The target is a PIN domain protein from Terriglobia.

Target sequence: MVTYIDTNTVIFLHGGRLDRISTKAQGQIDTSDLAISPMVLLEIQMLYEKGKIKYDANRILSDLNQQIGLSVCQISMTSVVNSALAMSWTRDPGDRLITANAHANNESPLITSDRNIQDHYQNTIW

Starting nanobody, numbered sequentially along the chain: EVQLVESGGGLVQAGGSLRLSCVASGIILSNKRLAWYRQPPGNERDWVATIGSSSTNYADSVKGRFTVSRDNAKNTLYLQMNSLEPEDTATYYCWDFFRQIWGQGTLVTVSS

Structure prediction before any mutation:
């Protein structure tokens, strides 16, 4: 079973900030294979460009691929966007595509602390 | 208390094989993610391989030669090392990312 994780969780994992990740989310991460939407990579890169984080997306992905086996989802953008078309509860393209990616993968679990996503995607874990 | 204990290291000639073990106590390893690292003499620890719930990942330098596996009944992680080269000489450690626990290490020496 593959569990998807959001941008903030990736950053916390890379930074060793397990204290910022709930006990329930830590349990799920510890026992499942992990993946991200490609949109998560883009969001990481933009945070790096704004000076909000120390490492760029390629470095963070490489480190976490080695340390915890993190992979990038390979399903088509068309499939993700088709799932996103009905998600009118958010106008944030990042949140929408990240949520739609998990949904398009057989409604896979998504680890997120974002309350708006939690309210609208039934298979969130936090 | 969680502990990881490695064993199976030793002296082997180039081209040879060894199997390392990492026995866990205080946790059940089933589905948990664990990694093998190695520290060559005088150098920093290098990543070797990671085993997750249903996936494995390897450093380029060991792909095709090393295989990580687990035996849930024995609560043990294995590293099968084939076609060993002198550059594989190192102390090998198992690592638990979430608990931040290293084992004591087991020394592998590959002679030319």
């Amino acid at each position: 079973m593959v569990t998807y994780i959001d941008t903030n969780t990736v950053i916390f994992l890379h930074g060793g900030r397990l204290d910022r990740i709930s006990t329930k989310a830590q349990g799920q991460i510890d026992t499942s294979d992990l993946a991200i939407s490609p949109m998560v990579l883009l969001e990481i890169q933009m945070l790096y460009e704004k000076g909000k984080i120390k490492y760029d997306a390629n470095r963070i992905l490489s480190d976490l691929n080695q340390q915890i086996g993190l992979s990038v989802c390979q399903i088509s953008m068309t499939s993700v966007v088709n799932s996103a078309l009905a998600m009118s509860w958010t106008r944030d393209p990042g949140d929408r595509l990240i949520t739609a990616n998990a949904h398009a993968n057989n409604e896979s679990p998504l680890i997120t602390s974002d309350r708006n996503i939690q309210d609208h995607y039934q298979n969130t874990i936090w | 208390e969680v502990q990881l204990v490695e064993s199976g290291g030793g002296l082997v000639q180039a081209g040879g094989s060894l199997r390392l073990s990492c026995v866990a106590s205080g946790i059940i390893l089933s589905n948990k993610r664990l990694a093998w690292y190695r520290q060559p003499p005088g150098n920093e620890r290098d990543w070797v391989a990671t085993i997750g719930s249903s996936s494995t990942n390897y450093a380029d330098s060991v792909k095709g030669r090393f295989t990580v596996s687990r035996d849930n009944a024995k609560n043990t992680l294995y590293l099968q090392m084939n076609s060993l080269e002198p550059e594989d000489t190192a102390t090998y450690y198992c690592w638990d990312f979430f608990r931040q626990i290293w084992g004591q290490g087991t020394l592998v020496t590959v002679s030319s």

Every structure and outcome here is a computed prediction about the interface, and none is measured.

## Variant 1

We evaluate N31->Y with S54->R, and the pair badly hurts predicted binding. In the parent sequence, N31 in CDR1 only grazes target D30 and T31, while S54 in CDR2 hydrogen-bonds to target D33 through both backbone and side chain. The variant has no reliable placement on the target. Arginine might seem a natural partner for aspartate, but it may be too long here. We discard both swaps without knowing which is responsible.

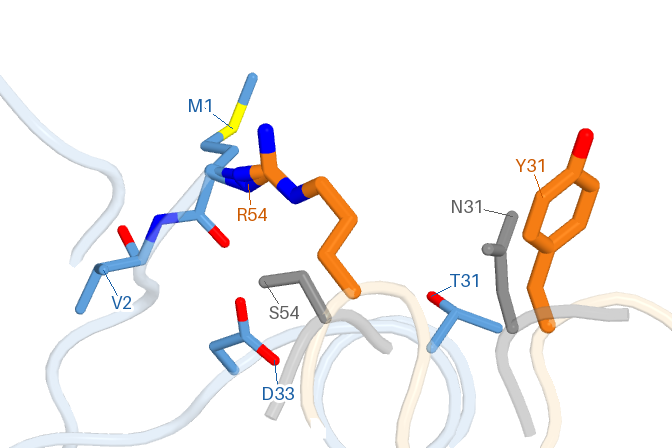
S54->R and N31->Y near target M1, T31 and D33, with old side chains gray, new ones orange and target residues blue. The close-ups each come from a single predicted structure, whose polar contacts are dashed; a bond that most other predictions lack is treated as absent in the text.

## Variant 2

Together, R33->H, S55->P, N57->D and R99->F are expected to lower affinity sharply. All replace polar links. Binder R33 hydrogen-bonds to the backbone of target I29, S32 and I68, while binder S55 and N57 bond to target D33 and N65. In CDR3, R99 forms a salt bridge with target D30. No dependable pose emerges, and the parent sequence stays.

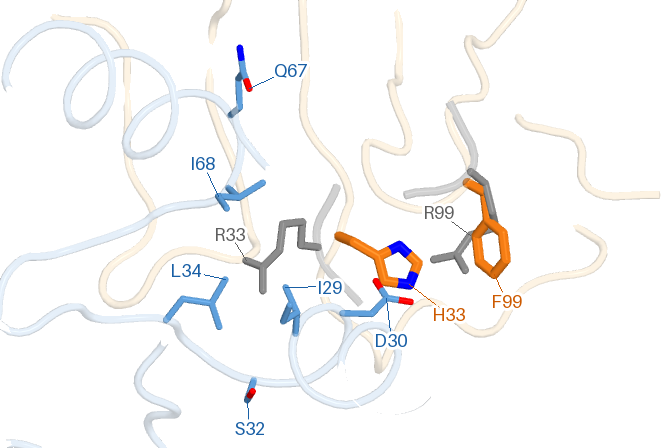
R33->H and R99->F, laid onto the earlier pose, near target I29, D30, S32 and I68.

## Variant 3

As for S54->N with F98->H, the binder ends up binding far worse in the prediction, with no convincing pose. F98 in CDR3 normally rests against target L13, L18, Q26, I29 and D30. Histidine is smaller and more polar, plausibly a poor match for that partly oily patch, although the swap beside target D33 could also be to blame.

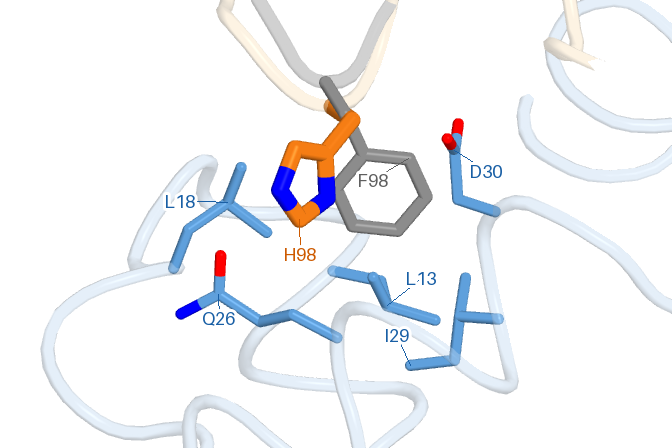
F98->H among target L13, L18, Q26, I29 and D30.

## Variant 4

Benchmarked against the parent sequence, the variant with N31->G, G52->I, S55->N and N57->R ranks lower for predicted binding. Binder G31 remains marginal, and I52 adds packing on target T31, S32 and D33. But binder N55 and R57 lose the hydrogen bonds to target D33 and N65, and binder S53 and S54 lose their backbone bonds to D33. The added packing, even with a new backbone bond from binder R33 to target D30, apparently cannot compensate.

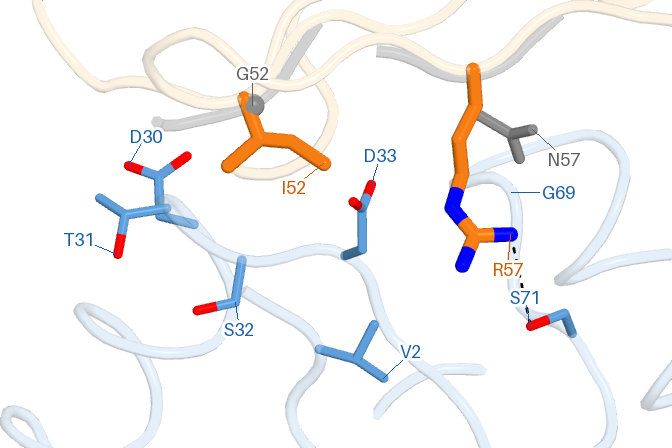
N57->R and G52->I, with the old binder laid onto the new pose, near target T31, S32, D33, G69 and S71.

## Variant 5

For N31->K, the model expects binding to rise. Where the asparagine hardly reaches the target, the lysine lies against target T31, probably helped by its longer, flexible hydrocarbon stem. Target D30 is nearby, but no salt bridge to the lysine appears. This variant becomes the parent sequence.

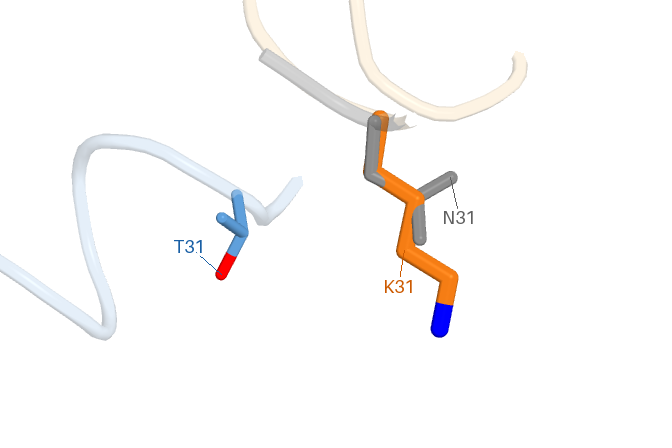
N31->K beside target T31.

## Variant 6

In the F98->N variant, the predicted association is far weaker than in the parent sequence. The phenylalanine covers target L18, Q26, I29 and D30, and with asparagine the model cannot settle on a pose. Because this swap stands alone, it points directly at binder position 98: a small polar amide probably cannot replace that broad nonpolar face.

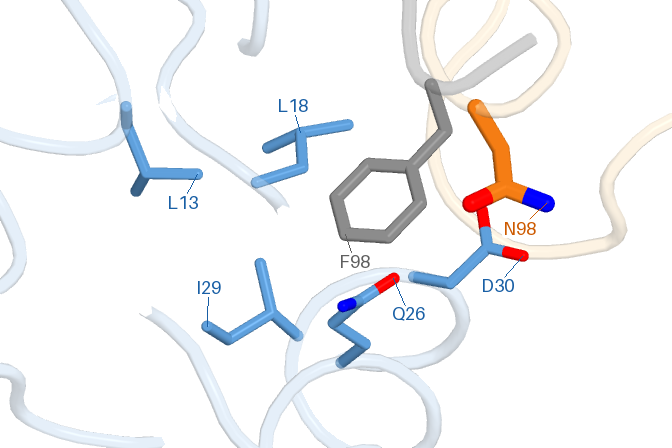
F98->N, laid onto the earlier pose, near target L13, L18, Q26, I29 and D30.

## Variant 7

Next we evaluate T50->S in CDR2, which severely hurts predicted binding. Serine keeps the threonine's hydrogen bond to the backbone of target Q66, and only a methyl group goes missing. Yet further along the loop, binder S53 and S55 lose hydrogen bonds to target D33. The branched threonine may help hold CDR2 in position, so even a conservative swap can be costly.

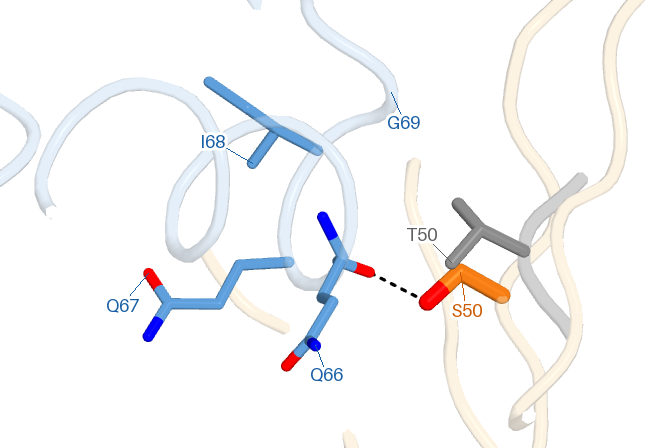
T50->S beside target Q66, Q67, I68 and G69.

## Variant 8

N57->D in the binder is expected to lower affinity. The asparagine hydrogen-bonds to target N65, whereas the aspartate merely brushes N65 and G69. Their shapes are nearly identical, but aspartate adds a charge and has no side-chain hydrogen to donate. Arginine also lost this bond earlier, which suggests that the neutral amide fits particularly well.

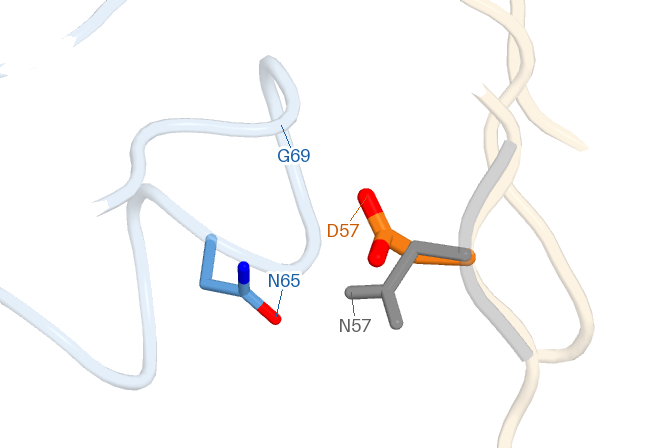
N57->D near target N65 and G69.

## Variant 9

With K32->R, S54->Y, F97->I and F98->H, the binder ends up with much poorer predicted binding and no trustworthy pose. In the parent sequence, binder K32 leans on target D30, and F97 sits against target L13, Q67 and I68. Both CDR3 phenylalanines go at once, along with the serine bonded to target D33, so we cannot separate the causes.

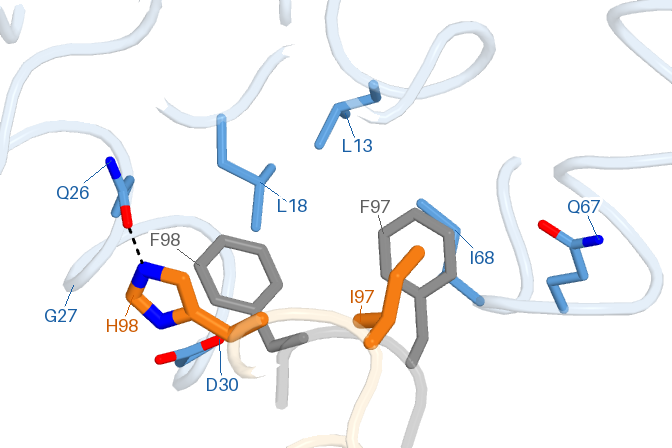
F98->H and F97->I near target L13, L18, Q26, D30, Q67 and I68.

## Variant 10

Set against the parent sequence, the R33->S variant ranks lower for predicted binding. The arginine reaches the backbone of target I29, S32 and I68 and lies along L34 and I68. Serine keeps only the packing on I68. The pose shifts, and binder K31 and S53 lose contacts too. A long hydrogen-bond donor here seems to anchor its neighbors.

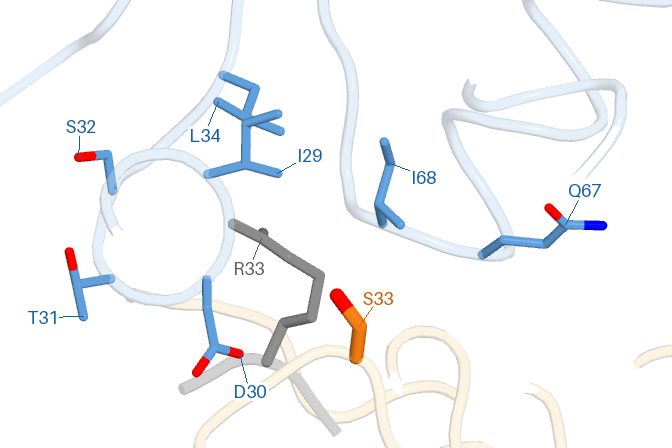
R33->S near target I29, S32, L34 and I68.

## Variant 11

For K32->V with S54->N, the model expects binding to fall steeply. Valine is much shorter than the lysine resting on target D30, and asparagine is bulkier than the serine bonded to target D33. Either could matter, and without a reliable pose we have no new contacts to inspect.

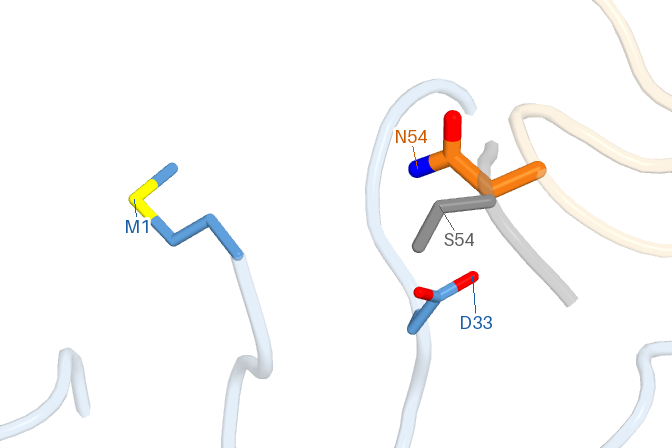
S54->N near target M1 and D33.

## Variant 12

In the variant with S54->Y and F98->Y, the modelled interaction is much weaker than in the parent sequence, and the placement is uncertain. Binder position 98 keeps its ring but brings a hydroxyl toward the patch around target L18 and I29. Position 54 brings a large ring toward target D33. That bulk could be the whole problem, so tyrosine at 98 remains unproven.

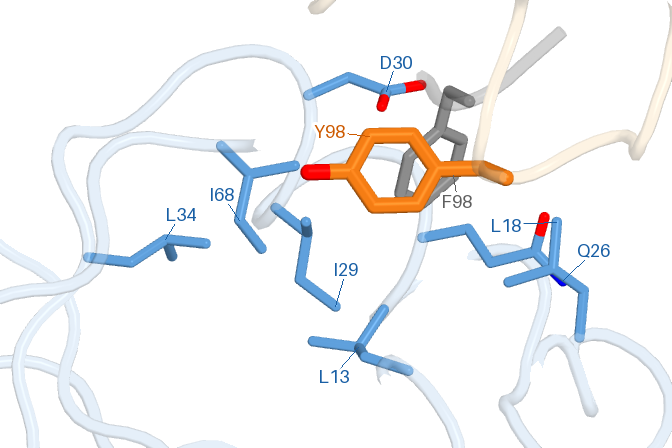
F98->Y among target L13, L18, Q26, I29, D30, L34 and I68.

## Variant 13

We now evaluate S54->D with F97->W, and the pair helps predicted binding. The tryptophan lays a larger ring against target L13 and I68, although the contact with Q67 goes. Binder D54 keeps the backbone bond to target D33 and gains a bond to the backbone of target M1, despite sitting close to D33's like charge. Binder S53 and S55 add hydrogen bonds to D33, while some packing elsewhere is lost. Both swaps enter the parent sequence.

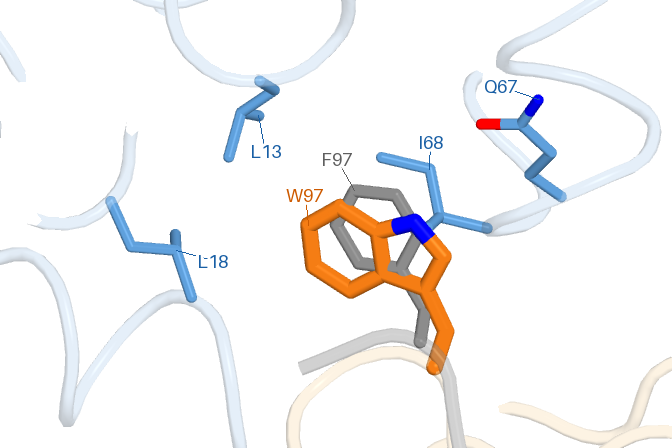
F97->W near target L13, L18, Q67 and I68.

## Variant 14

The reversal W97->F is expected to lower affinity. Phenylalanine still touches target L13 and I68 and regains Q67, but binder S53 loses its newly gained hydrogen bonds to target D33. With D54 unchanged, this isolates a benefit from tryptophan, perhaps because its larger ring seats the whole binder more favorably. We keep W97.

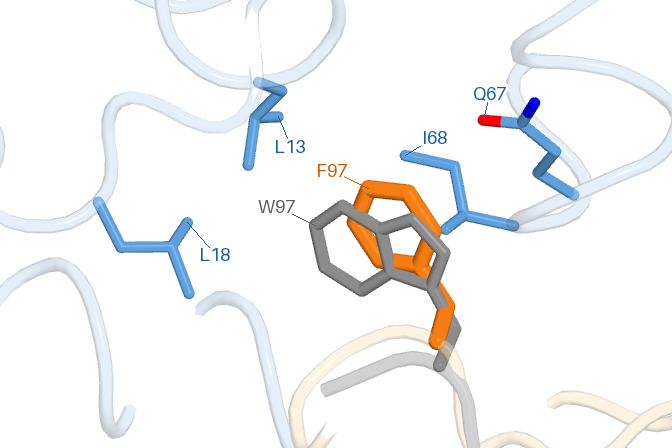
W97->F near target L13, L18, Q67 and I68.

## Variant 15

As for G52->N, S53->L, F98->R and R99->N, predicted binding ends up far worse. Binder N52 meets target I68, and L53 lies on target T31 and S32 but gives up the serine's hydrogen bonds to D33. Binder R98 bonds to target Q26 and forms a salt bridge with D30, yet leaves L18. Binder N99 loses the original salt bridge and finds no steady partner. The new contacts seem a poor trade for the old ones.

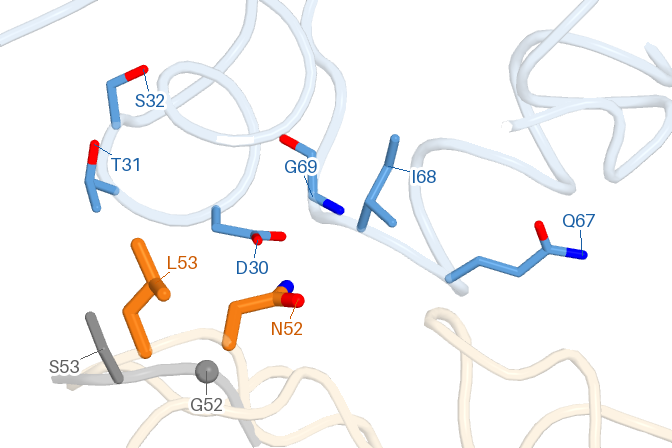
S53->L and G52->N, with the old binder laid onto the new pose, near target T31, S32 and I68.

## Variant 16

Compared with the parent sequence, the variant with R33->K, S53->D, D54->S and W95->Y ranks higher for predicted binding. Binder K33 keeps the bonds to the backbone of target I29 and S32, loses the one to I68, and adds packing on L34. The aspartate effectively moves one place: binder D53 now bonds to the backbone of target M1, still near D33's like charge, while the restored S54 regains its side-chain bond to D33.

Binder position 95 has no steady contact before or after. Elsewhere, binder T50 gains packing on target I68, and W97 on Q67. We carry all four swaps forward, with no way to credit any one.

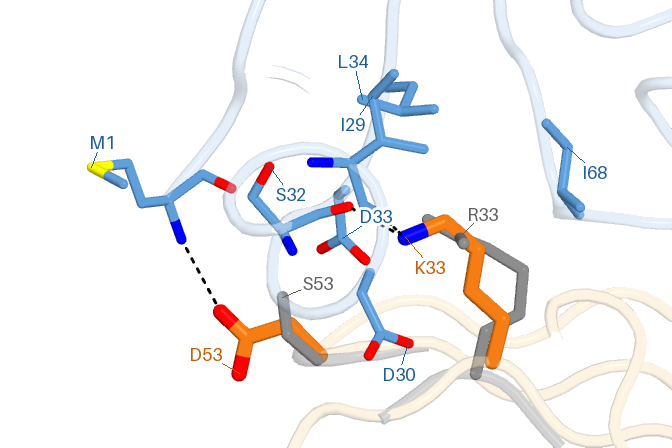
R33->K and S53->D near target M1, I29, S32, D33, L34 and I68.

## Variant 17

For K31->D with W97->I, the model expects binding to drop heavily, and it finds no credible pose. Aspartate replaces the lysine lying on target T31 and puts negative charge near target D30. Isoleucine lacks the ring that covers target L13, Q67 and I68, and cannot make tryptophan's hydrogen bond to Q67. Either loss could contribute, and we keep neither swap.

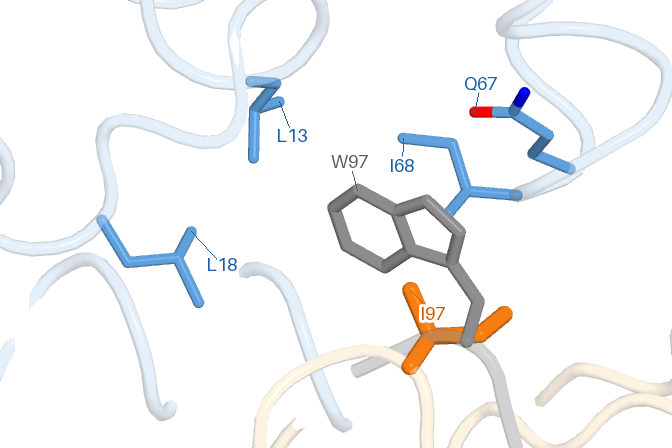
W97->I near target L13, L18, Q67 and I68.

## What this target wants

The best design is variant 16, which differs from the start by N31->K, R33->K, S53->D, W95->Y and F97->W. It is predicted to bind far better than the start, with a confidently modelled interface.

Final sequence: EVQLVESGGGLVQAGGSLRLSCVASGIILSKKKLAWYRQPPGNERDWVATIGDSSTNYADSVKGRFTVSRDNAKNTLYLQMNSLEPEDTATYYCYDWFRQIWGQGTLVTVSS

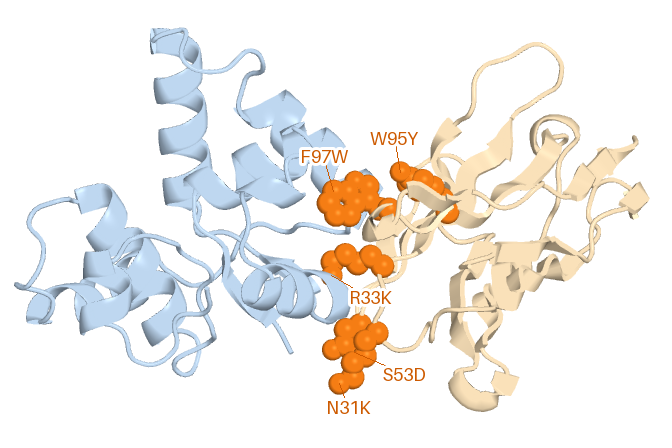
The final complex, with the target pale blue, the binder pale orange and the side chains that differ from the start as orange spheres.

In CDR3, the predictions favor large aromatic side chains: W97 against target L13, Q67 and I68, and F98 against target L18, Q26 and D30. Beside them, binder R99 supplies a salt bridge to target D30.

In CDR1, they favor long, positive side chains. Binder K31 and K32 rest on target T31 and D30, and lysine or arginine at position 33 reaches the target backbone at I29 and S32.

In CDR2, they favor compact polar residues. Binder positions 53 to 55 hydrogen-bond around target D33, with an aspartate accommodated at 53 or 54, where it reaches the backbone of target M1. Binder N57 pairs with target N65, while T50 and framework W47 bond to the backbone of target Q66.

The clearest things to avoid, each predicted to weaken binding on its own, are serine at binder position 33 or 50, aspartate at 57, asparagine at 98, and a return to phenylalanine at 97. Arginine, asparagine and tyrosine at 54 also look risky, though they appear only alongside other swaps.